Student: The target is a bacterial deazaflavin-dependent oxidoreductase of the nitroreductase family.

Target sequence: MSDWNAQVIAEFRANGGKVGGPFEGAPMIIVHAVGAKTGAVREVPLVYLPEDDGTMVIIASAGGAPKHPAWYHNLKANPRIEVEVGTERFAVTAEEIRDEERDLLWERIVAWRPGFGEYQEKTDRIIPLFRLT

Starting nanobody, numbered sequentially: EVKLVESGGGLVQPGGSLRLSCAASGSITNYNLLGWYRQTPGKQRDLVADITSGGSTNYGDSVKGRFTISRDNTKNTVYLQMNSLKPEDTAVYYCYGEIVANIGYWGQGTQVTVSS

Predicted starting complex, target first:
């Protein structure tokens, strides 16, 4: 059985953190999320927003589904995680961005990739953002 | 150029069955997760069922035991078998496909109406 996430991750690792096709030119990150209850690590490939200061922002959009994705809850419970960017793997701390800072950053995210704005239109939940430092 | 196309909706009597299909075509045909949500006017979309490329399934509480999701990875198609349909199952059913955890796509929806 093929596993699409495994294929994306394999391409990411083989090509210096780049994945082609629908992700051509997109900044990609692999988040090693730690299960809130199980402690099991899951590799979660995401598109992320790189910041000028070298931090990274990830978006818990889940396509605009009404509930936060499982990895949101895992990061809230276990915020110290490892990530892969480019060819490097390193530790970061995930902090949820709130209030005015979240709203300003959200405007930048939608300007950068309008599809995220379309996701927000499908749900009443406020799509969370994490800063990885 | 991204296409998720639903089919199989329609009018059915209570207690009846329908089978929905959603075919992924266009520039994106491989998905980590394919599934179904439904929506009634004035409400958010609710999860009906989803299935990963590895075959793991998840169901909304109101449909467990009555609906079955299945997936053909060679055709990039997801199916929803809906049995023992009730009037409260009346909704627009949307196909959803997720390529990575924060990037997904929706179909245009197909109406299912359960009415005597």
């Amino acid at each position: 059985m093929s596993d699409w996430n495994a294929q994306v991750i394999a391409e990411f690792r083989a090509n210096g953190g780049k994945v082609g096709g629908p992700f051509e030119g997109a900044p990609m990150i692999i988040v090693h999320a730690v299960g809130a209850k199980t402690g099991a690590v899951r590799e979660v490939p995401l598109v992320y927003l790189p910041e000028d200061d070298g931090t990274m922002v990830i978006i818990a959009s889940a396509g605009g589904a009404p509930k936060h994705p499982a990895w949101y809850h895992n990061l809230k419970a276990n915020p110290r995680i490892e990530v892969e960017v480019g060819t490097e793997r390193f530790a970061v701390t995930a902090e949820e961005i709130r209030d005015e800072e979240r709203d300003l950053l959200w405007e930048r995210i939608v300007a950068w990739r309008p599809g995220f704005g379309e996701y927000q239109e499908k749900t009443d939940r406020i799509i969370p953002l994490f800063r990885l430092t | 150029e991204v296409k998720l196309v639903e089919s199989g909706g329609g009018l059915v009597q209570p207690g009846g069955s329908l089978r929905l299909s959603c075919a992924a075509s266009g520039s994106i045909t491989n998905y980590n997760l394919l599934g179904w949500y439904r929506q009634t006017p004035g409400k958010q979309r609710d999860l009906v069922a989803d299935i990963t490329s590895g075959g793991s399934t998840n169901y909304g509480d109101s449909v467990k035991g009555r609906f079955t999701i299945s997936r053909d990875n060679t055709k990039n198609t997801v199916y929803l078998q809906m049995n023992s349909l009730k009037p409260e199952d009346t909704a627009v059913y949307y196909c959803y496909g997720e390529i990575v955890a924060n990037i997904g796509y929706w179909g245009q929806g197909t109406q299912v109406t359960v009415s005597s």

Tutor: Every structure and effect here is computed, with the interface judged from predictions rather than measurements.

Student: What verdict would you give N32I with N102D for binding the target?

Tutor: Very unfavourable; predicted binding drops sharply. The binder's N32, in CDR1, rests against target W4 and N5. Its N102, in CDR3, touches target L46 and hydrogen-bonds to the backbone of V47 and I59. The variant has no reliable placement, so neither mutation can be singled out.

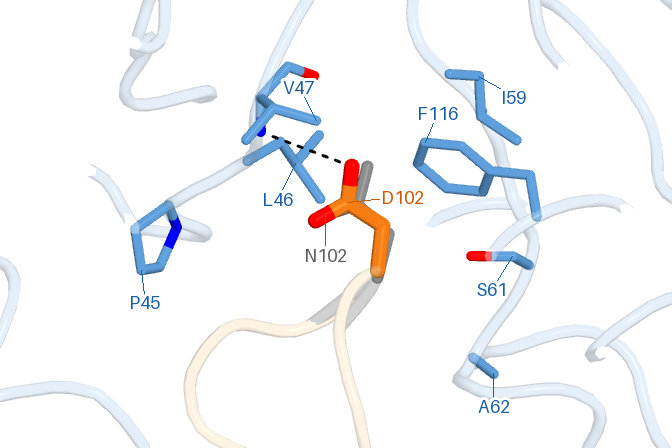
N102D beside target L46, V47, I59 and S61, with the old side chain gray, the new one orange and target residues blue. Only one of the repeated predictions is pictured each time, with dashes for its possible hydrogen bonds; the description keeps to bonds found in a majority of the models.

Student: Would Y31S with N102F help or hurt the interaction?

Tutor: Hurt, badly, in the prediction, and no dependable complex emerges. Binder Y31 only grazes target W4. Phenylalanine cannot make N102's side-chain hydrogen bonds, so I suspect that mutation more.

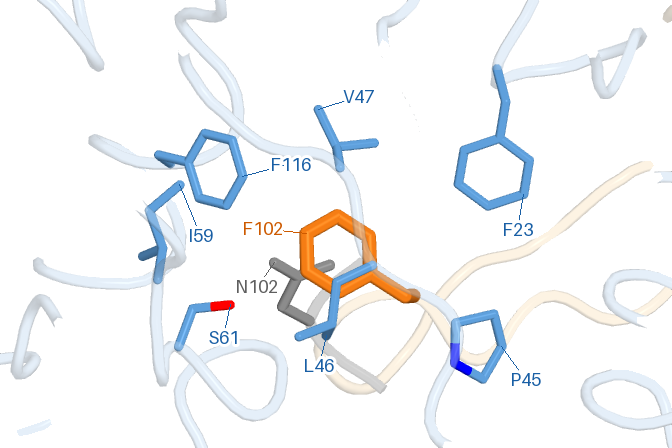
N102F near target L46, V47 and I59.

Student: Suppose N32P and I99V were present. Would this become a poorer binder?

Tutor: No, it is predicted to be about as good. Proline keeps position 32 against target W4 and N5. In CDR3, the shorter valine retains target F23 and touches W4, but gives up P22 and a backbone hydrogen bond to W4. Binder N30 gains a backbone bond to W4, so losses and gains may cancel.

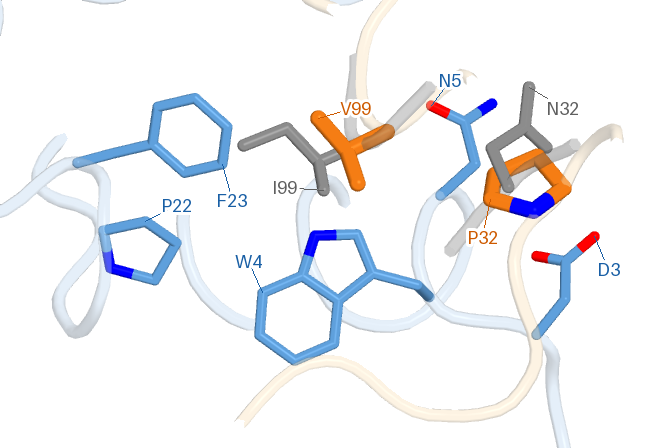
I99V and N32P with target W4, N5, P22 and F23.

Student: Is binding better after Y96T with I103F, or not?

Tutor: Not. The prediction is far worse, with no trustworthy pose. In the binder's CDR3, Y96 lies against target G63, and I103 against V47 and F116. Threonine may be too short, or phenylalanine too bulky.

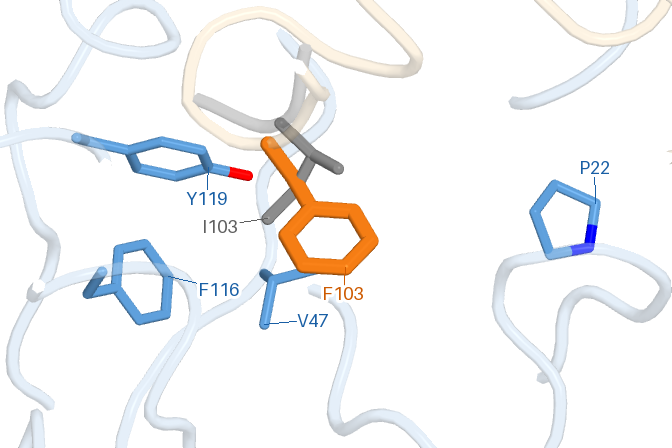
I103F near target V47, F116 and Y119.

Student: I need a binder at least as good as the incumbent. Does N30R with G104A clear that bar?

Tutor: Yes, it is predicted to surpass it and becomes the incumbent. In CDR1, R30 keeps the contact with target W4 and adds a hydrogen bond through its own backbone. In CDR3, A104 keeps glycine's backbone bond to target Y119 and may stiffen the loop. Either could outweigh the contacts lost elsewhere, such as binder I28 with target P22.

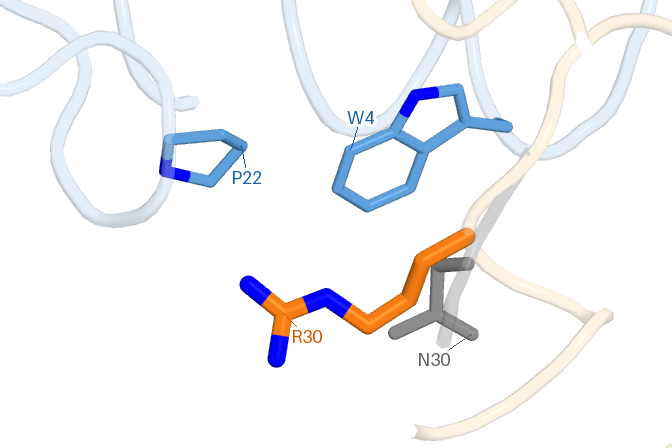
N30R beside target W4 and P22.

Student: What is your verdict on R30K with S53Y?

Tutor: Unfavourable; predicted binding goes down. K30 still touches target W4 but loses the backbone bond. In CDR2, S53 hydrogen-bonds to the backbone of target D3 and W4, whereas tyrosine merely leans on them and on S2. The extra surface apparently does not repay the missing bonds.

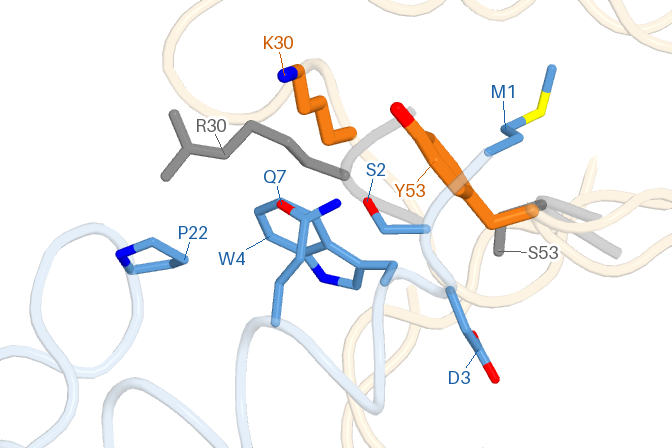
S53Y and R30K around target S2, D3 and W4.

Student: Would R30W with A104V help or hurt?

Tutor: Hurt, and heavily, by prediction. Binder R30 and A104 hydrogen-bond through their backbones to target W4 and Y119. A large ring or a branched side chain might disturb that fit, but the complex is too uncertain to say.

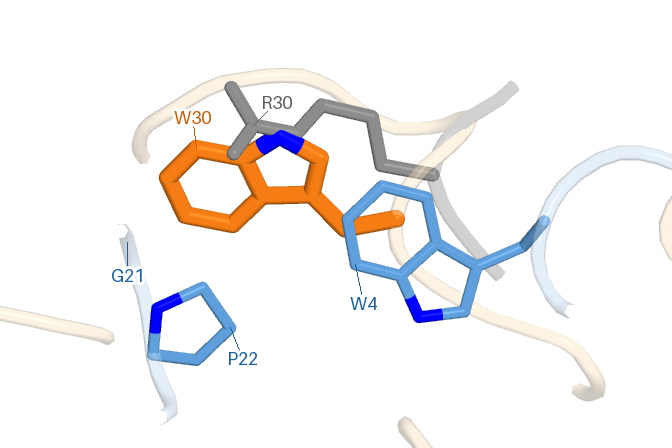
R30W near target W4, G21 and P22.

Student: Suppose G54D and N102D were present. Would binding be poorer?

Tutor: No, it is modelled as about the same, so the incumbent stays. In CDR2, position 54 goes from no steady contact to brushing target M1 and D3. D102 loses the bond to target I59 but keeps L46 and the bonds to V47 and S61. So aspartate can fit here, which casts suspicion on N32I in the earlier pairing, though the background differs.

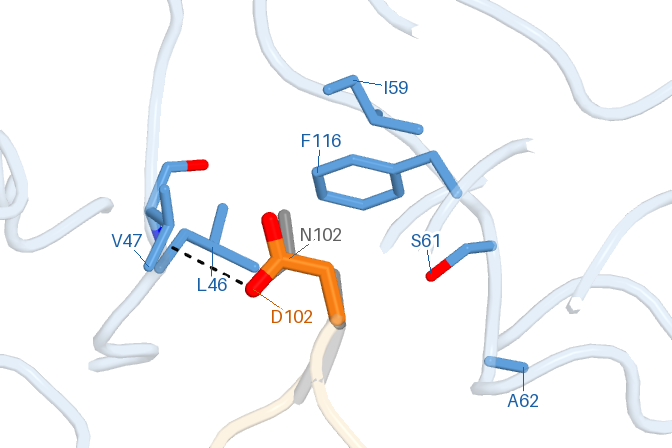
N102D among target L46, V47, I59 and S61.

Student: Is binding better after S53D with V100I, or not?

Tutor: Better, yes, as predicted, and both mutations carry forward. D53 keeps the bonds to the backbone of target D3 and W4 and adds contact with S2. In CDR3, V100 touches target F23 and P45, while I100 also reaches V8, M28 and L46. Filling that hydrophobic patch plausibly helps, although binder A101 loses its backbone bond to P45.

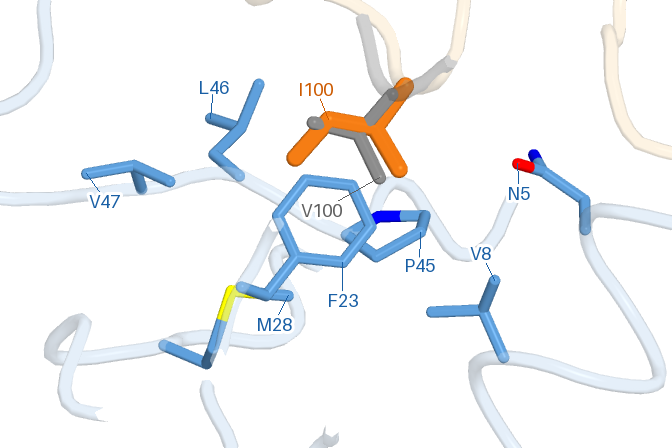
V100I with target V8, F23, M28, P45 and L46.

Student: Does I103F with A104F at least match the incumbent?

Tutor: No, it falls far short in the prediction. F103 keeps target F23 but loses V47 and F116. F104 retains the bond to target Y119 and presses against A62 and G63, while binder Y96 loses its bond to A62. The rings probably crowd this stretch.

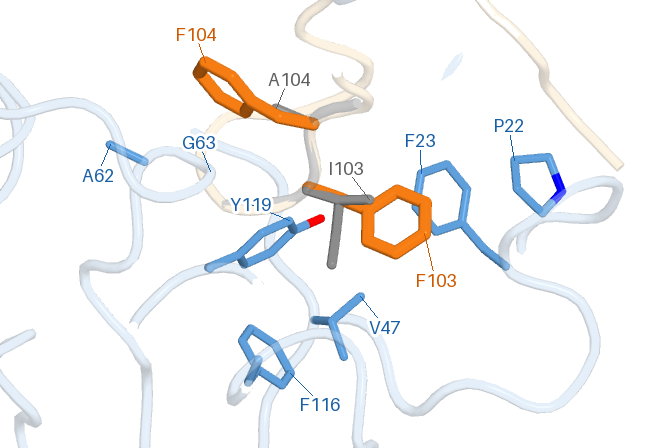
I103F and A104F near target F23, V47, A62, G63, F116 and Y119.

Student: What verdict would you give I100L with N102V?

Tutor: Very unfavourable; predicted binding plunges, and no credible pose remains. Leucine preserves the hydrophobic character at 100, but valine cannot reproduce N102's side-chain bonds to the backbone of target V47 and I59.

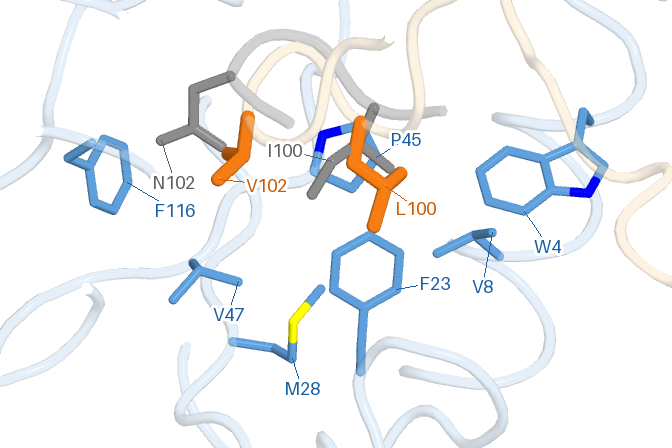
I100L and N102V near target F23, M28, P45 and V47.

Student: Would I100L with N102D help or hurt?

Tutor: Help, the prediction says, making this the incumbent. L100 lets go of target V8 but keeps F23, M28, P45 and L46. D102 gives up target I59 and keeps its bonds to V47 and S61. Binder Y96 gains target A65 and binder I99 regains P22, while binder I103 loses F23 and F116, so the contacts do not clearly explain the gain. Only position 102 differs from the previous variant, which pins that collapse on valine in place of aspartate.

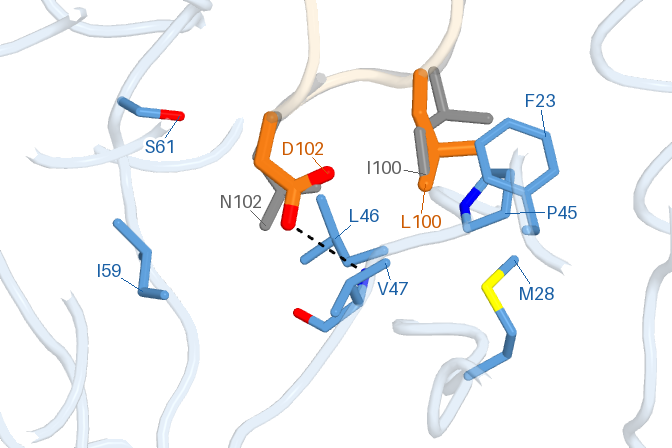
N102D and I100L with target F23, M28, P45, L46, V47 and S61.

Student: Suppose D102L and Y105H were present. Would it be a poorer binder?

Tutor: Yes, a far poorer one by prediction, without a settled pose. Binder Y105 only skims target P22. Leucine is close to aspartate in shape but cannot hydrogen-bond to target V47, making it the likelier cause.

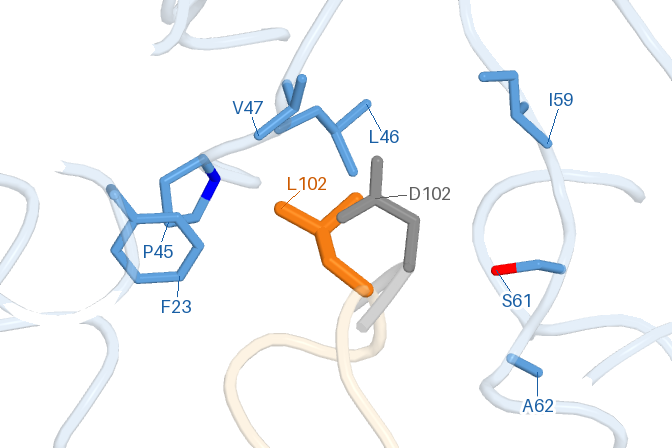
D102L near target L46, V47 and S61.

Student: Is binding better after N32A with A104G, or not?

Tutor: Not. It is predicted to be worse. In the incumbent, N32 hydrogen-bonds to target S2 and N5, whereas alanine hardly reaches them. G104 keeps the bond to target Y119, and binder Y96 shifts from target A65 to G63. The lost bonds may matter, as may a more flexible loop.

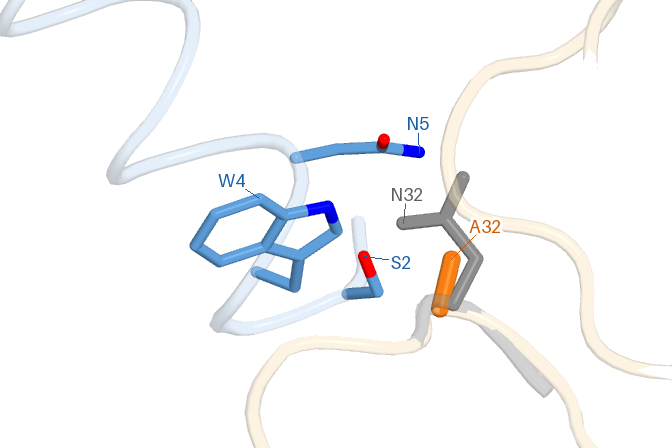
N32A beside target S2, W4 and N5.

Student: Does L100Y with D102E clear the incumbent's bar?

Tutor: No, it is predicted to fall far short, and its placement is uncertain. Tyrosine brings bulk and a hydroxyl to the patch around target F23 and M28. Glutamate keeps the charge but may be too long for the bond to target V47.

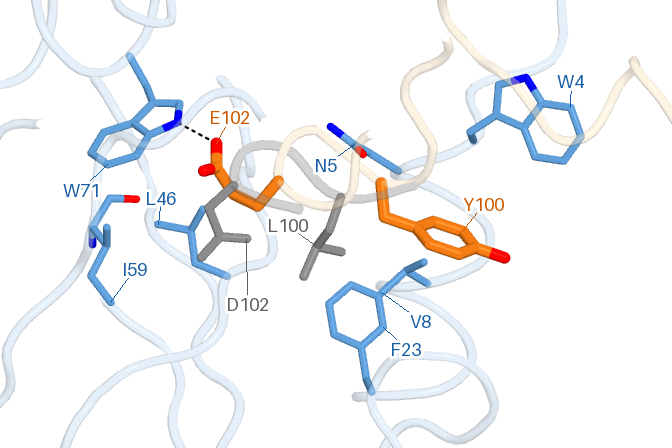
D102E and L100Y near target V8, F23, L46 and I59.

Student: And your verdict on R30P with I99T?

Tutor: Very unfavourable; predicted binding falls steeply, with no convincing complex. Proline lacks a backbone NH and restricts the loop, which could upset R30's bond to target W4. Threonine offers less hydrophobic surface than I99 to target P22 and F23. Either could be responsible.

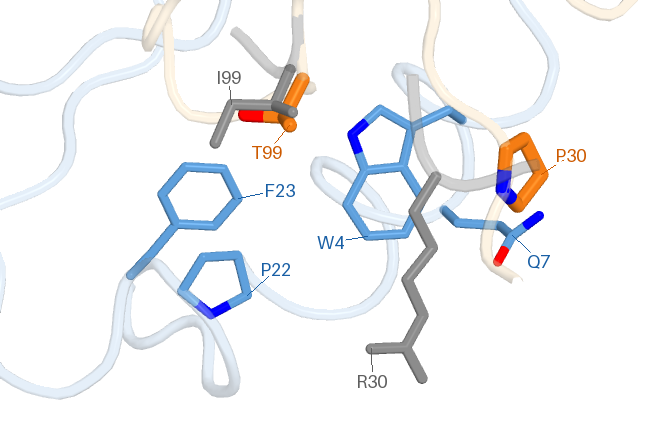
I99T and R30P, laid onto the earlier design's pose, near target W4, P22 and F23.

Student: Would N32Q with L100F help or hurt?

Tutor: Hurt, by a large predicted margin. Q32 touches target W4 and still bonds to N5, but loses the bonds to S2 and to N5's backbone. F100 gains target V8 and loses L46, while binder I99 leaves target P22. Binder I103 regains target F23 and F116, so the contacts explain the size of the drop poorly.

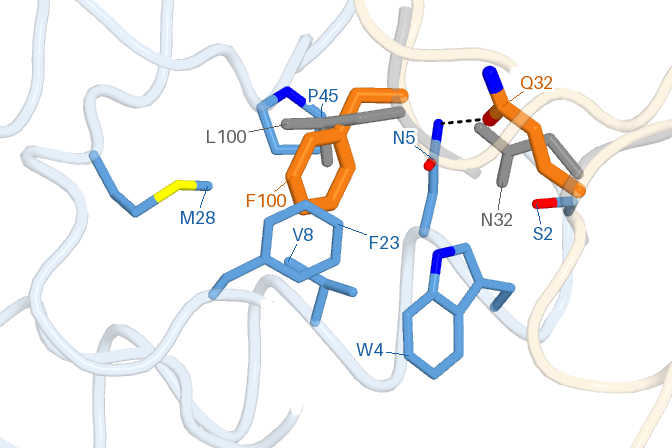
L100F and N32Q with target S2, W4, N5, V8, F23 and M28.

Student: Which design comes out best overall?

Tutor: The one carrying N30R, S53D, V100L, N102D and G104A. It is predicted to bind far better than the start, with a confidently modelled interface.

Final sequence: EVKLVESGGGLVQPGGSLRLSCAASGSITRYNLLGWYRQTPGKQRDLVADITDGGSTNYGDSVKGRFTISRDNTKNTVYLQMNSLKPEDTAVYYCYGEILADIAYWGQGTQVTVSS

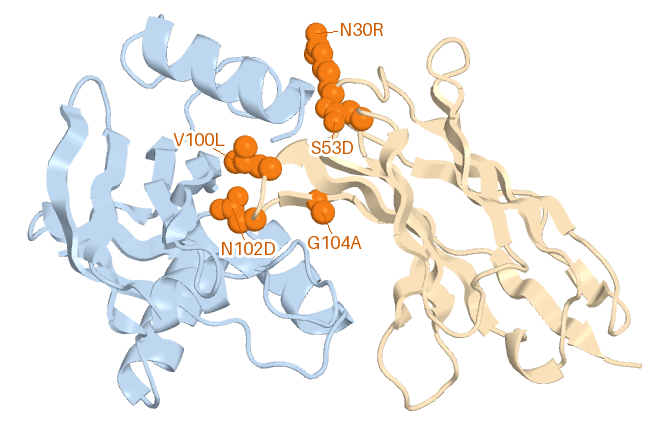
The whole final complex, with the target pale blue, the binder pale orange and side chains that differ from the start as orange spheres.

Student: So what does this target want from a binder?

Tutor: In CDR3, the predictions favor aliphatic side chains: isoleucine at 99 against target P22 and F23, leucine or isoleucine at 100 in the F23, M28, P45 and L46 patch, and isoleucine at 103 against V47. They favor aspartate or asparagine at 102, bonding to the target's V47 backbone, and a small residue at 104, whose backbone bonds to target Y119.

Near the target's N-terminus, they favor arginine at 30 against W4, asparagine at 32 bonding to S2 and N5, and aspartate or serine at 53 bonding to the backbone of D3 and W4. The binder's Y37, Q44, R45, Y96 and W106 complete the interface around target A62 to P66, K122 and T123.

They disfavor hydrophobic or longer side chains at 102, aromatic rings at 100 and 103, and bulk at 104. Because the mutations come in pairs, most of these preferences are inferences, with the case against valine at 102 the firmest.